Q: The target is the DUF1488 domain-containing protein from Paraburkholderia aspalathi.

Target sequence: MEIVFPTPDAVSFEDGHAVFDAIVDGEPVNCLITEGALSAAALVDHIIPRKEAFSIGRSSIFEAVTRILKASPGVPVVLTWADLTMASVSAS

Starting antibody Fv, numbered sequentially along each chain: VH: DVQLKQSGSSLVQPSQSLSVTCTVSGFSLTSYVVHWVRQSPGKGLEWLGVIRRDGRADYNAAFISRLSITKDNSKSQVFFKMNSLQARDTAIYYCARYYHTPTIPIGMDYWGQGTSVTVSS VL: DIQVTQTPSSLSASLGGKVTITCKTSQDIYNELAWYQHKPGKGPRLLIHYASTLQPGIPSRFSGSGSGRDYSFSISNLEPEDIATYYCLQDSKGITFGGGTKLEIK

This is the structural model for those sequences.
Amino acid sequence: MEIVFPTPDAVSFEDGHAVFDAIVDGEPVNCLITEGALSAAALVDHIIPRKEAFSIGRSSIFEAVTRILKASPGVPVVLTWADLTMASVSAS
Amino acid sequence: DVQLKQSGSSLVQPSQSLSVTCTVSGFSLTSYVVHWVRQSPGKGLEWLGVIRRDGRADYNAAFISRLSITKDNSKSQVFFKMNSLQARDTAIYYCARYYHTPTIPIGMDYWGQGTSVTVSS
Amino acid sequence: DIQVTQTPSSLSASLGGKVTITCKTSQDIYNELAWYQHKPGKGPRLLIHYASTLQPGIPSRFSGSGSGRDYSFSISNLEPEDIATYYCLQDSKGITFGGGTKLEIK
């Protein structure tokens, strides 16, 4: 599975959410990053601009989106606060 | 077997503090998060806070000024402390394991036995 | 914060009957809603996760449905052991329980 994330300019911000398409094996899959997920990914306890939150949290957001796309390919992604903060991991 | 064992019941005078230790087995605190929830006669179930895998805590805004949740991963223990208790804080306090798959939340699937706390007037 | 409104606050129903409980949220929670059963003297029990998926070992007479901001939970073929208080919980942004529904069997 090949996943291509957008450049920063291709991310839109709508109603406090970040919205973009990930290209999964050549096909666009819509990704919505909720405002709660943006705040969680930026690791701050105060309000900052959404572009700034996305920039700070970019790697965490893309890692979580990748994990979801690998488990549910072709399905639009909604990334929430819980998806970033409460996800369990395998022990190793 | 997944188990969460809580320290015993308390009778607390007004303005004093509550401390509860939740000792877990059958899972690692580096792999799962633990939530604290209470059940009171007037409000039913009420979420209090969570200790994340990395040691950061999130709190219900109504409790943030008087609540502290910490953990010791090597001892498999989560520590709950709430200050300035009043009569309305009389409740059963629970710790619970929260499970989230790689994609979706499941919920609090294993619970401690509860710690009954009475705040005298 | 996400507000959760659970209705009704209490129910009375006959054995073998069916009941339905609803939870409405102040914003979309993207199906990140669970249903819990709570009996006196015991810890809460997770019944349904992700709006509609039954936990292992939960009888199929329990069901959940809904999306967006509107969610429902039903019990069919009511049995005496179903006497409990039922709660929804959203975990999309923070954690919020509904106010609970106390079920009695008449």

All structures and outcomes here are a model's predictions, plausible but not confirmed by measurement.

What does light G94K in CDR-L3 do?

A: The glycine only grazes target W81. Predicted affinity increases, and the mutation is kept. Lysine packs against W81, probably because its long hydrocarbon stem can cover the ring. Heavy V50 also shifts from target M86 to W81.

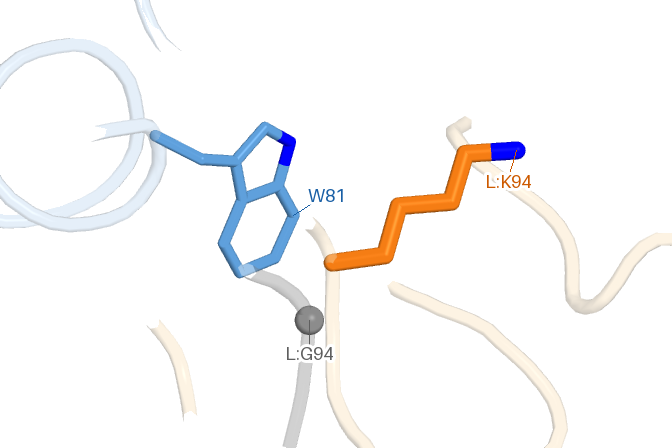
Light G94K beside target W81, with the old side chain gray, the new one orange and target residues blue. Only one of the repeated predictions is pictured each time, with dashes for its possible hydrogen bonds; a bond that most other predictions lack is treated as absent in the text.

Q: What about heavy R53L with heavy Y98L?

A: R53, in CDR-H2, hydrogen-bonds to the backbone of target S88, and Y98, in CDR-H3, rests on target M86. This mutant is less likely to bind, by the model, and is dropped. L53 packs on M86 and S88 but cannot make the hydrogen bond, while L98 has no stable contact. Either change could be responsible.

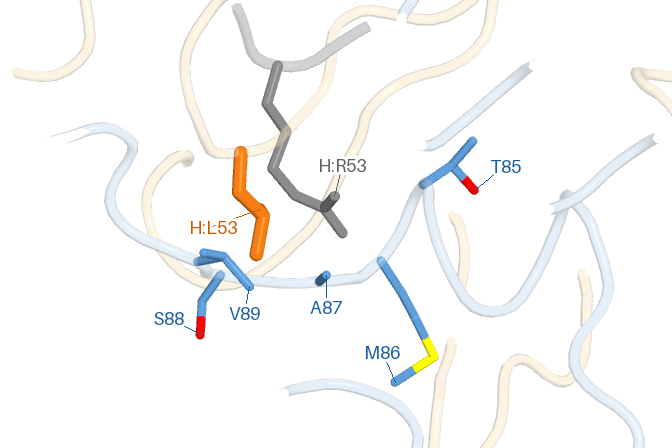
Heavy R53L with target T85, M86, A87, S88 and V89.

Q: And heavy R53I with light D91F?

A: Heavy R53 has its bond to target S88, while light D91 packs on target A82 and shares a backbone hydrogen bond with it. Predicted affinity is essentially unchanged, so neither mutation is kept. I53 lies against target V89, and F91 only brushes W81, A82 and M86. New contacts elsewhere, including heavy H100 bonding to target D83, may offset the losses.

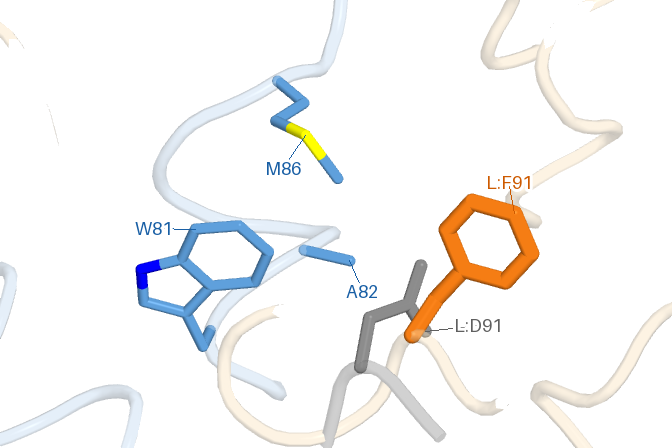
Light D91F with target W81, A82 and M86.

Q: How do heavy D58M and heavy I104Y fare together?

A: D58, in CDR-H2, sits against target W81, and I104, in CDR-H3, hardly reaches target A87. The pair brings a predicted gain, and both join G94K in the best design so far. M58 packs on target A40 and W81, nonpolar neighbors that should suit methionine better than a carboxylate. Y104 lies on target I68 and hydrogen-bonds to S72. Their separate contributions are unknown.

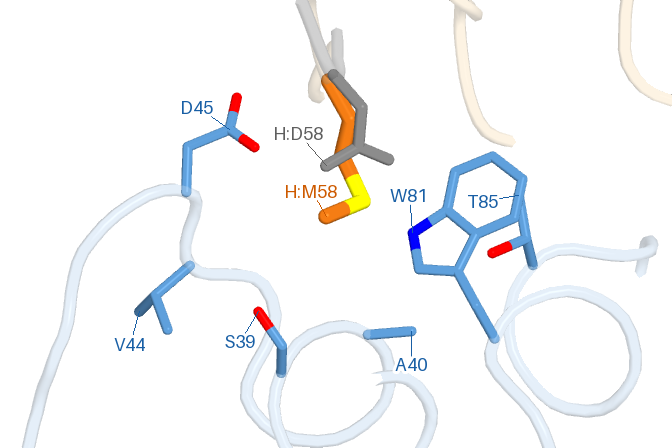
Heavy D58M with target S39, A40, V44, D45, W81 and T85.

Q: What happens with light I95P?

A: This CDR-L3 isoleucine packs on target W81. Proline is predicted to be helpful and is carried forward. It keeps that contact, and light D91 now meets W81 too. Proline's restricted backbone may hold the loop in a shape that fits the tryptophan.

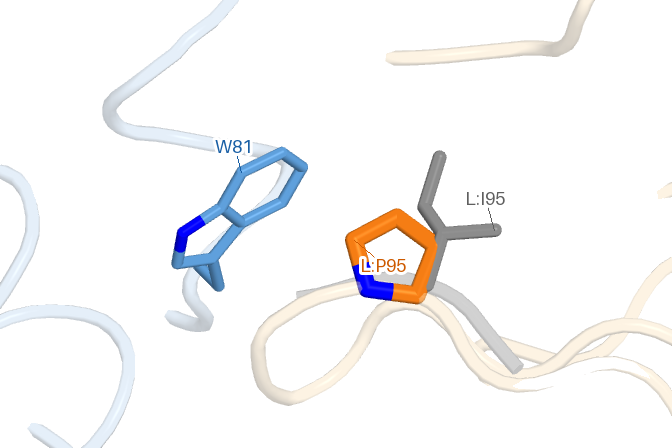
Light I95P beside target W81.

Q: What about heavy T103Y plus light P95L?

A: Heavy T103, in CDR-H3, contacts target I68 and A71, while light P95 rests on W81. Predicted affinity decreases sharply, and the pair is discarded. Y103 packs on target R67, K70 and A71, and L95 still touches W81. However, heavy P102 loses its backbone hydrogen bond to R67, and light D91 leaves W81. Tyrosine's bulk, the loss of proline's rigidity, or both could be the cause.

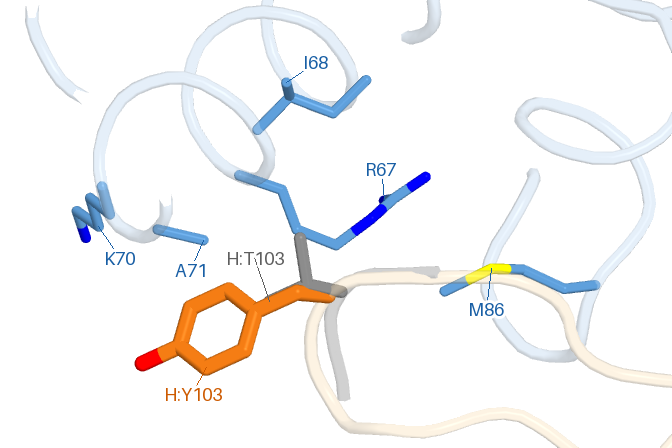
Heavy T103Y with target R67, I68, K70, A71 and M86.

Q: What does heavy P105N do?

A: This CDR-H3 proline nestles against target A82, D83 and M86. The result is a large predicted loss, so proline stays. The model cannot place the mutant with confidence, leaving no new contacts to interpret. Proline plausibly supplies both nonpolar packing and a loop shape that asparagine cannot maintain.

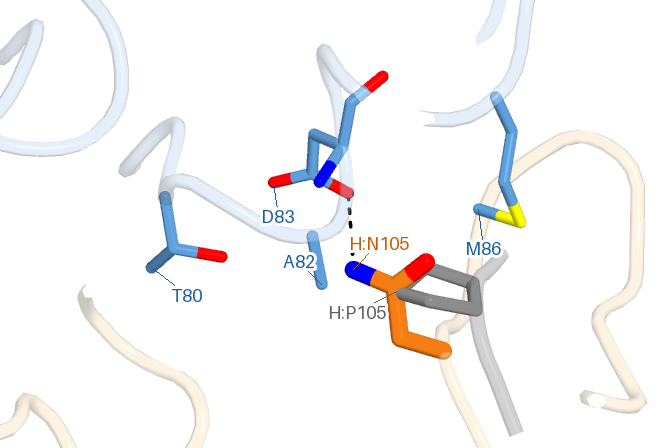
Heavy P105N with target T80, A82, D83 and M86.

Q: And heavy T103E alone?

A: Threonine touches target I68 and A71. With glutamate, the design is much less likely to bind, by the model, and is set aside. E103 retains only A71 and forms no salt bridge with nearby target R67. An unpaired charge probably sits poorly on this nonpolar patch of helix.

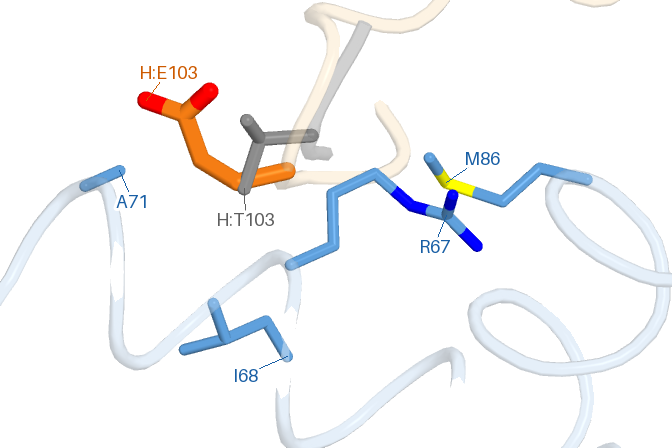
Heavy T103E with target R67, I68, A71 and M86.

Q: How does heavy T103A compare?

A: It replaces the same threonine on target I68 and A71. Alanine is predicted to be harmless but no improvement, so it is not adopted. It only skims those residues and target R67, D83 and M86. Threonine's packing thus seems dispensable, and being small and uncharged may matter more here.

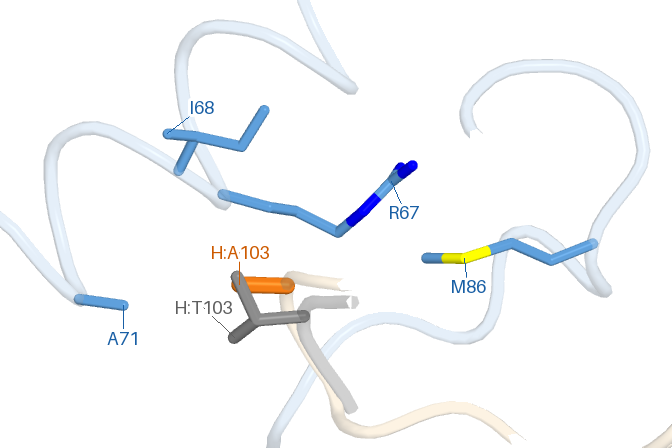
Heavy T103A with target R67, I68, A71 and M86.

Q: What about heavy R52D in CDR-H2?

A: R52 hydrogen-bonds to the backbone of target A40 and L84 and packs on L43 and T85. Aspartate is predicted to be very harmful and is rejected. It scarcely reaches L43, and both bonds vanish. Arginine likely donates them to backbone carbonyls, which a short, negative side chain cannot do.

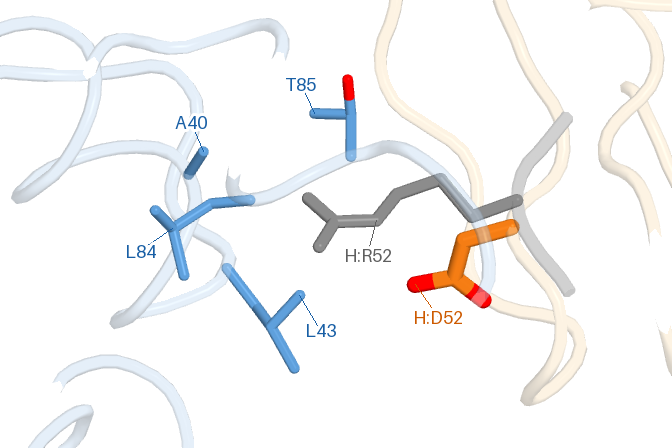
Heavy R52D with target A40, L43, L84 and T85.

Q: What does heavy D54E do in that loop?

A: D54 has only a glancing contact with target L43. Predicted affinity holds about level, and aspartate stays. Glutamate grazes L43 in the same way, so the extra length apparently finds nothing to engage.

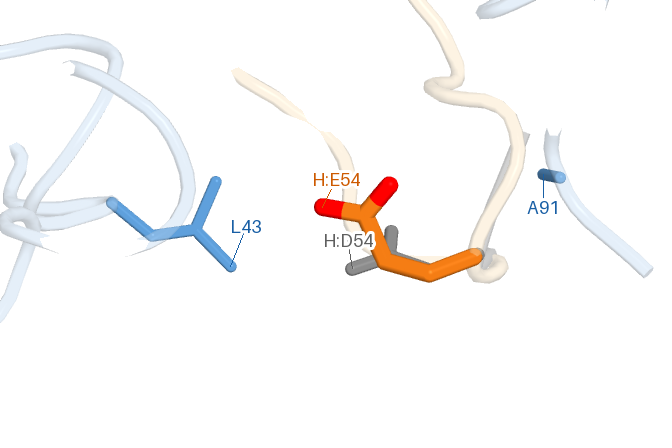
Heavy D54E with target L43 and A91.

Q: And heavy D54G?

A: This removes the side chain that brushes target L43. There is no clear predicted gain or loss, and the mutation is left out. Glycine just skims target S92. With aspartate, glutamate and glycine faring alike, this position seems to contribute little.

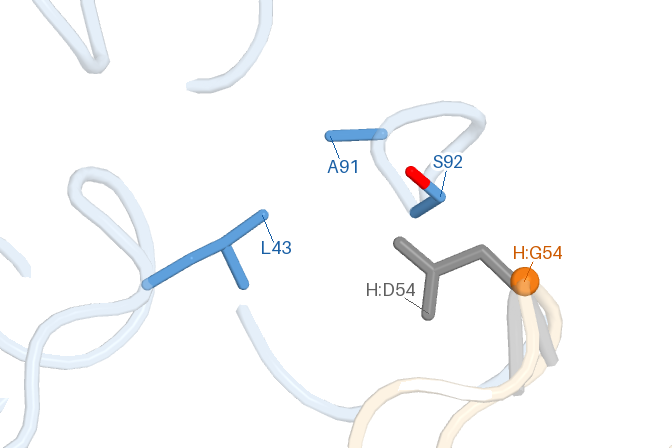
Heavy D54G with target L43, A91 and S92.

Q: What happens with heavy P105S and light K94L?

A: Heavy P105 packs on target A82, D83 and M86, and light K94 on W81. Predicted affinity decreases steeply, so neither is kept. The model finds no reliable arrangement for the complex. Given the result for P105N, losing proline could be explanation enough, but the effect of K94L cannot be separated.

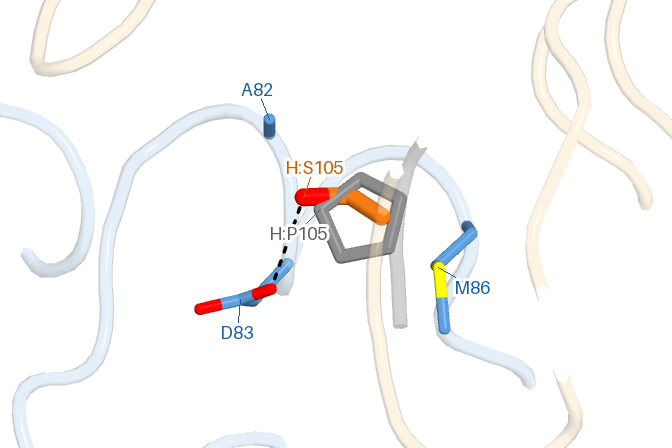
Heavy P105S with target A82, D83 and M86.

Q: What about heavy R52E?

A: The arginine bonds to the backbone of target A40 and L84 and lies along L43 and T85. Glutamate gives a predicted loss, milder than aspartate's, and is not retained. It makes only faint contact with target L43, T85 and S88. Its extra reach may recover a little, but neither acid replaces arginine's hydrogen bonds.

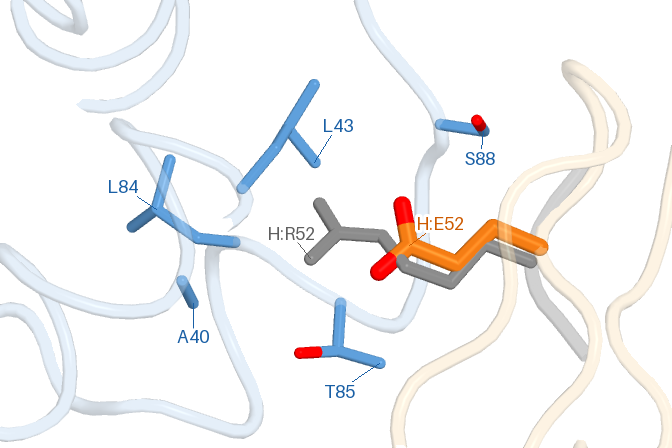
Heavy R52E with target A40, L43, L84, T85 and S88.

Q: And heavy V33G with light P95E?

A: Heavy V33, in CDR-H1, packs on target A87, and light P95 on W81. The mutant is far less likely to bind, by the model, and is dropped. G33 makes no lasting contact. E95 hydrogen-bonds to W81, but heavy H35 and V50 both come away from that ring. One new bond apparently cannot make up for the lost packing, though either mutation could be to blame.

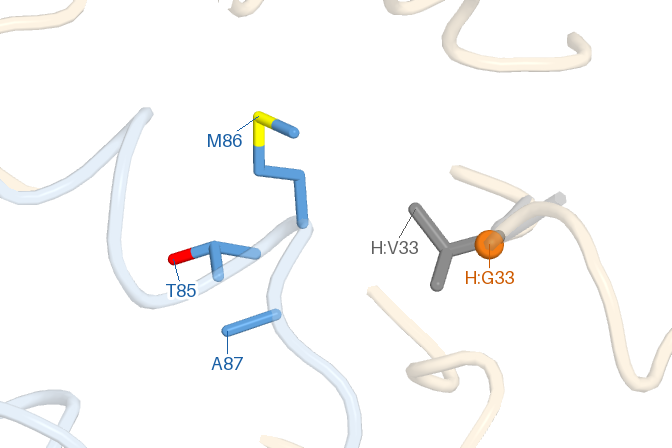
Heavy V33G with target T85, M86 and A87.

Q: Which design comes out best overall?

A: The one carrying light G94K and I95P with heavy D58M and I104Y. Its modelled interface is confident, and its predicted affinity is far above that of the starting design.

Final sequence: VH: DVQLKQSGSSLVQPSQSLSVTCTVSGFSLTSYVVHWVRQSPGKGLEWLGVIRRDGRAMYNAAFISRLSITKDNSKSQVFFKMNSLQARDTAIYYCARYYHTPTYPIGMDYWGQGTSVTVSS VL: DIQVTQTPSSLSASLGGKVTITCKTSQDIYNELAWYQHKPGKGPRLLIHYASTLQPGIPSRFSGSGSGRDYSFSISNLEPEDIATYYCLQDSKKPTFGGGTKLEIK

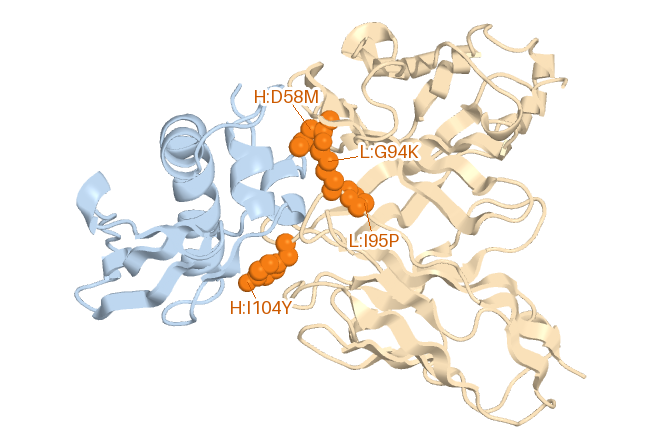
The final complex, with the target pale blue, the antibody pale orange and side chains that differ from the start as orange spheres.

Q: What does this target want from a binder?

A: The predictions favor close, largely nonpolar packing around target W81. Heavy H35, W47, V50 and M58 and light D91, K94 and P95 surround it, and every improved mutant changes one of these positions. They favor a long side chain over glycine at light 94, and proline at light 95.

On the heavy chain, they favor arginine at 52 to bond with the target backbone, proline at 105 against target A82, D83 and M86, and a small, uncharged residue at 103. Methionine at 58 and tyrosine at 104, which reaches target I68 and S72, are supported as a pair. Heavy 54 appears tolerant. Light Y30, E32 and K93 contact target H17, T80 and E35 respectively, but their importance is untested.

The predictions argue against acids at heavy 52 or 103 and against exchanging heavy P105 for a small polar residue. Bulk at heavy 103, glycine at heavy 33 and replacing light P95 also look risky, although that evidence comes from paired mutations.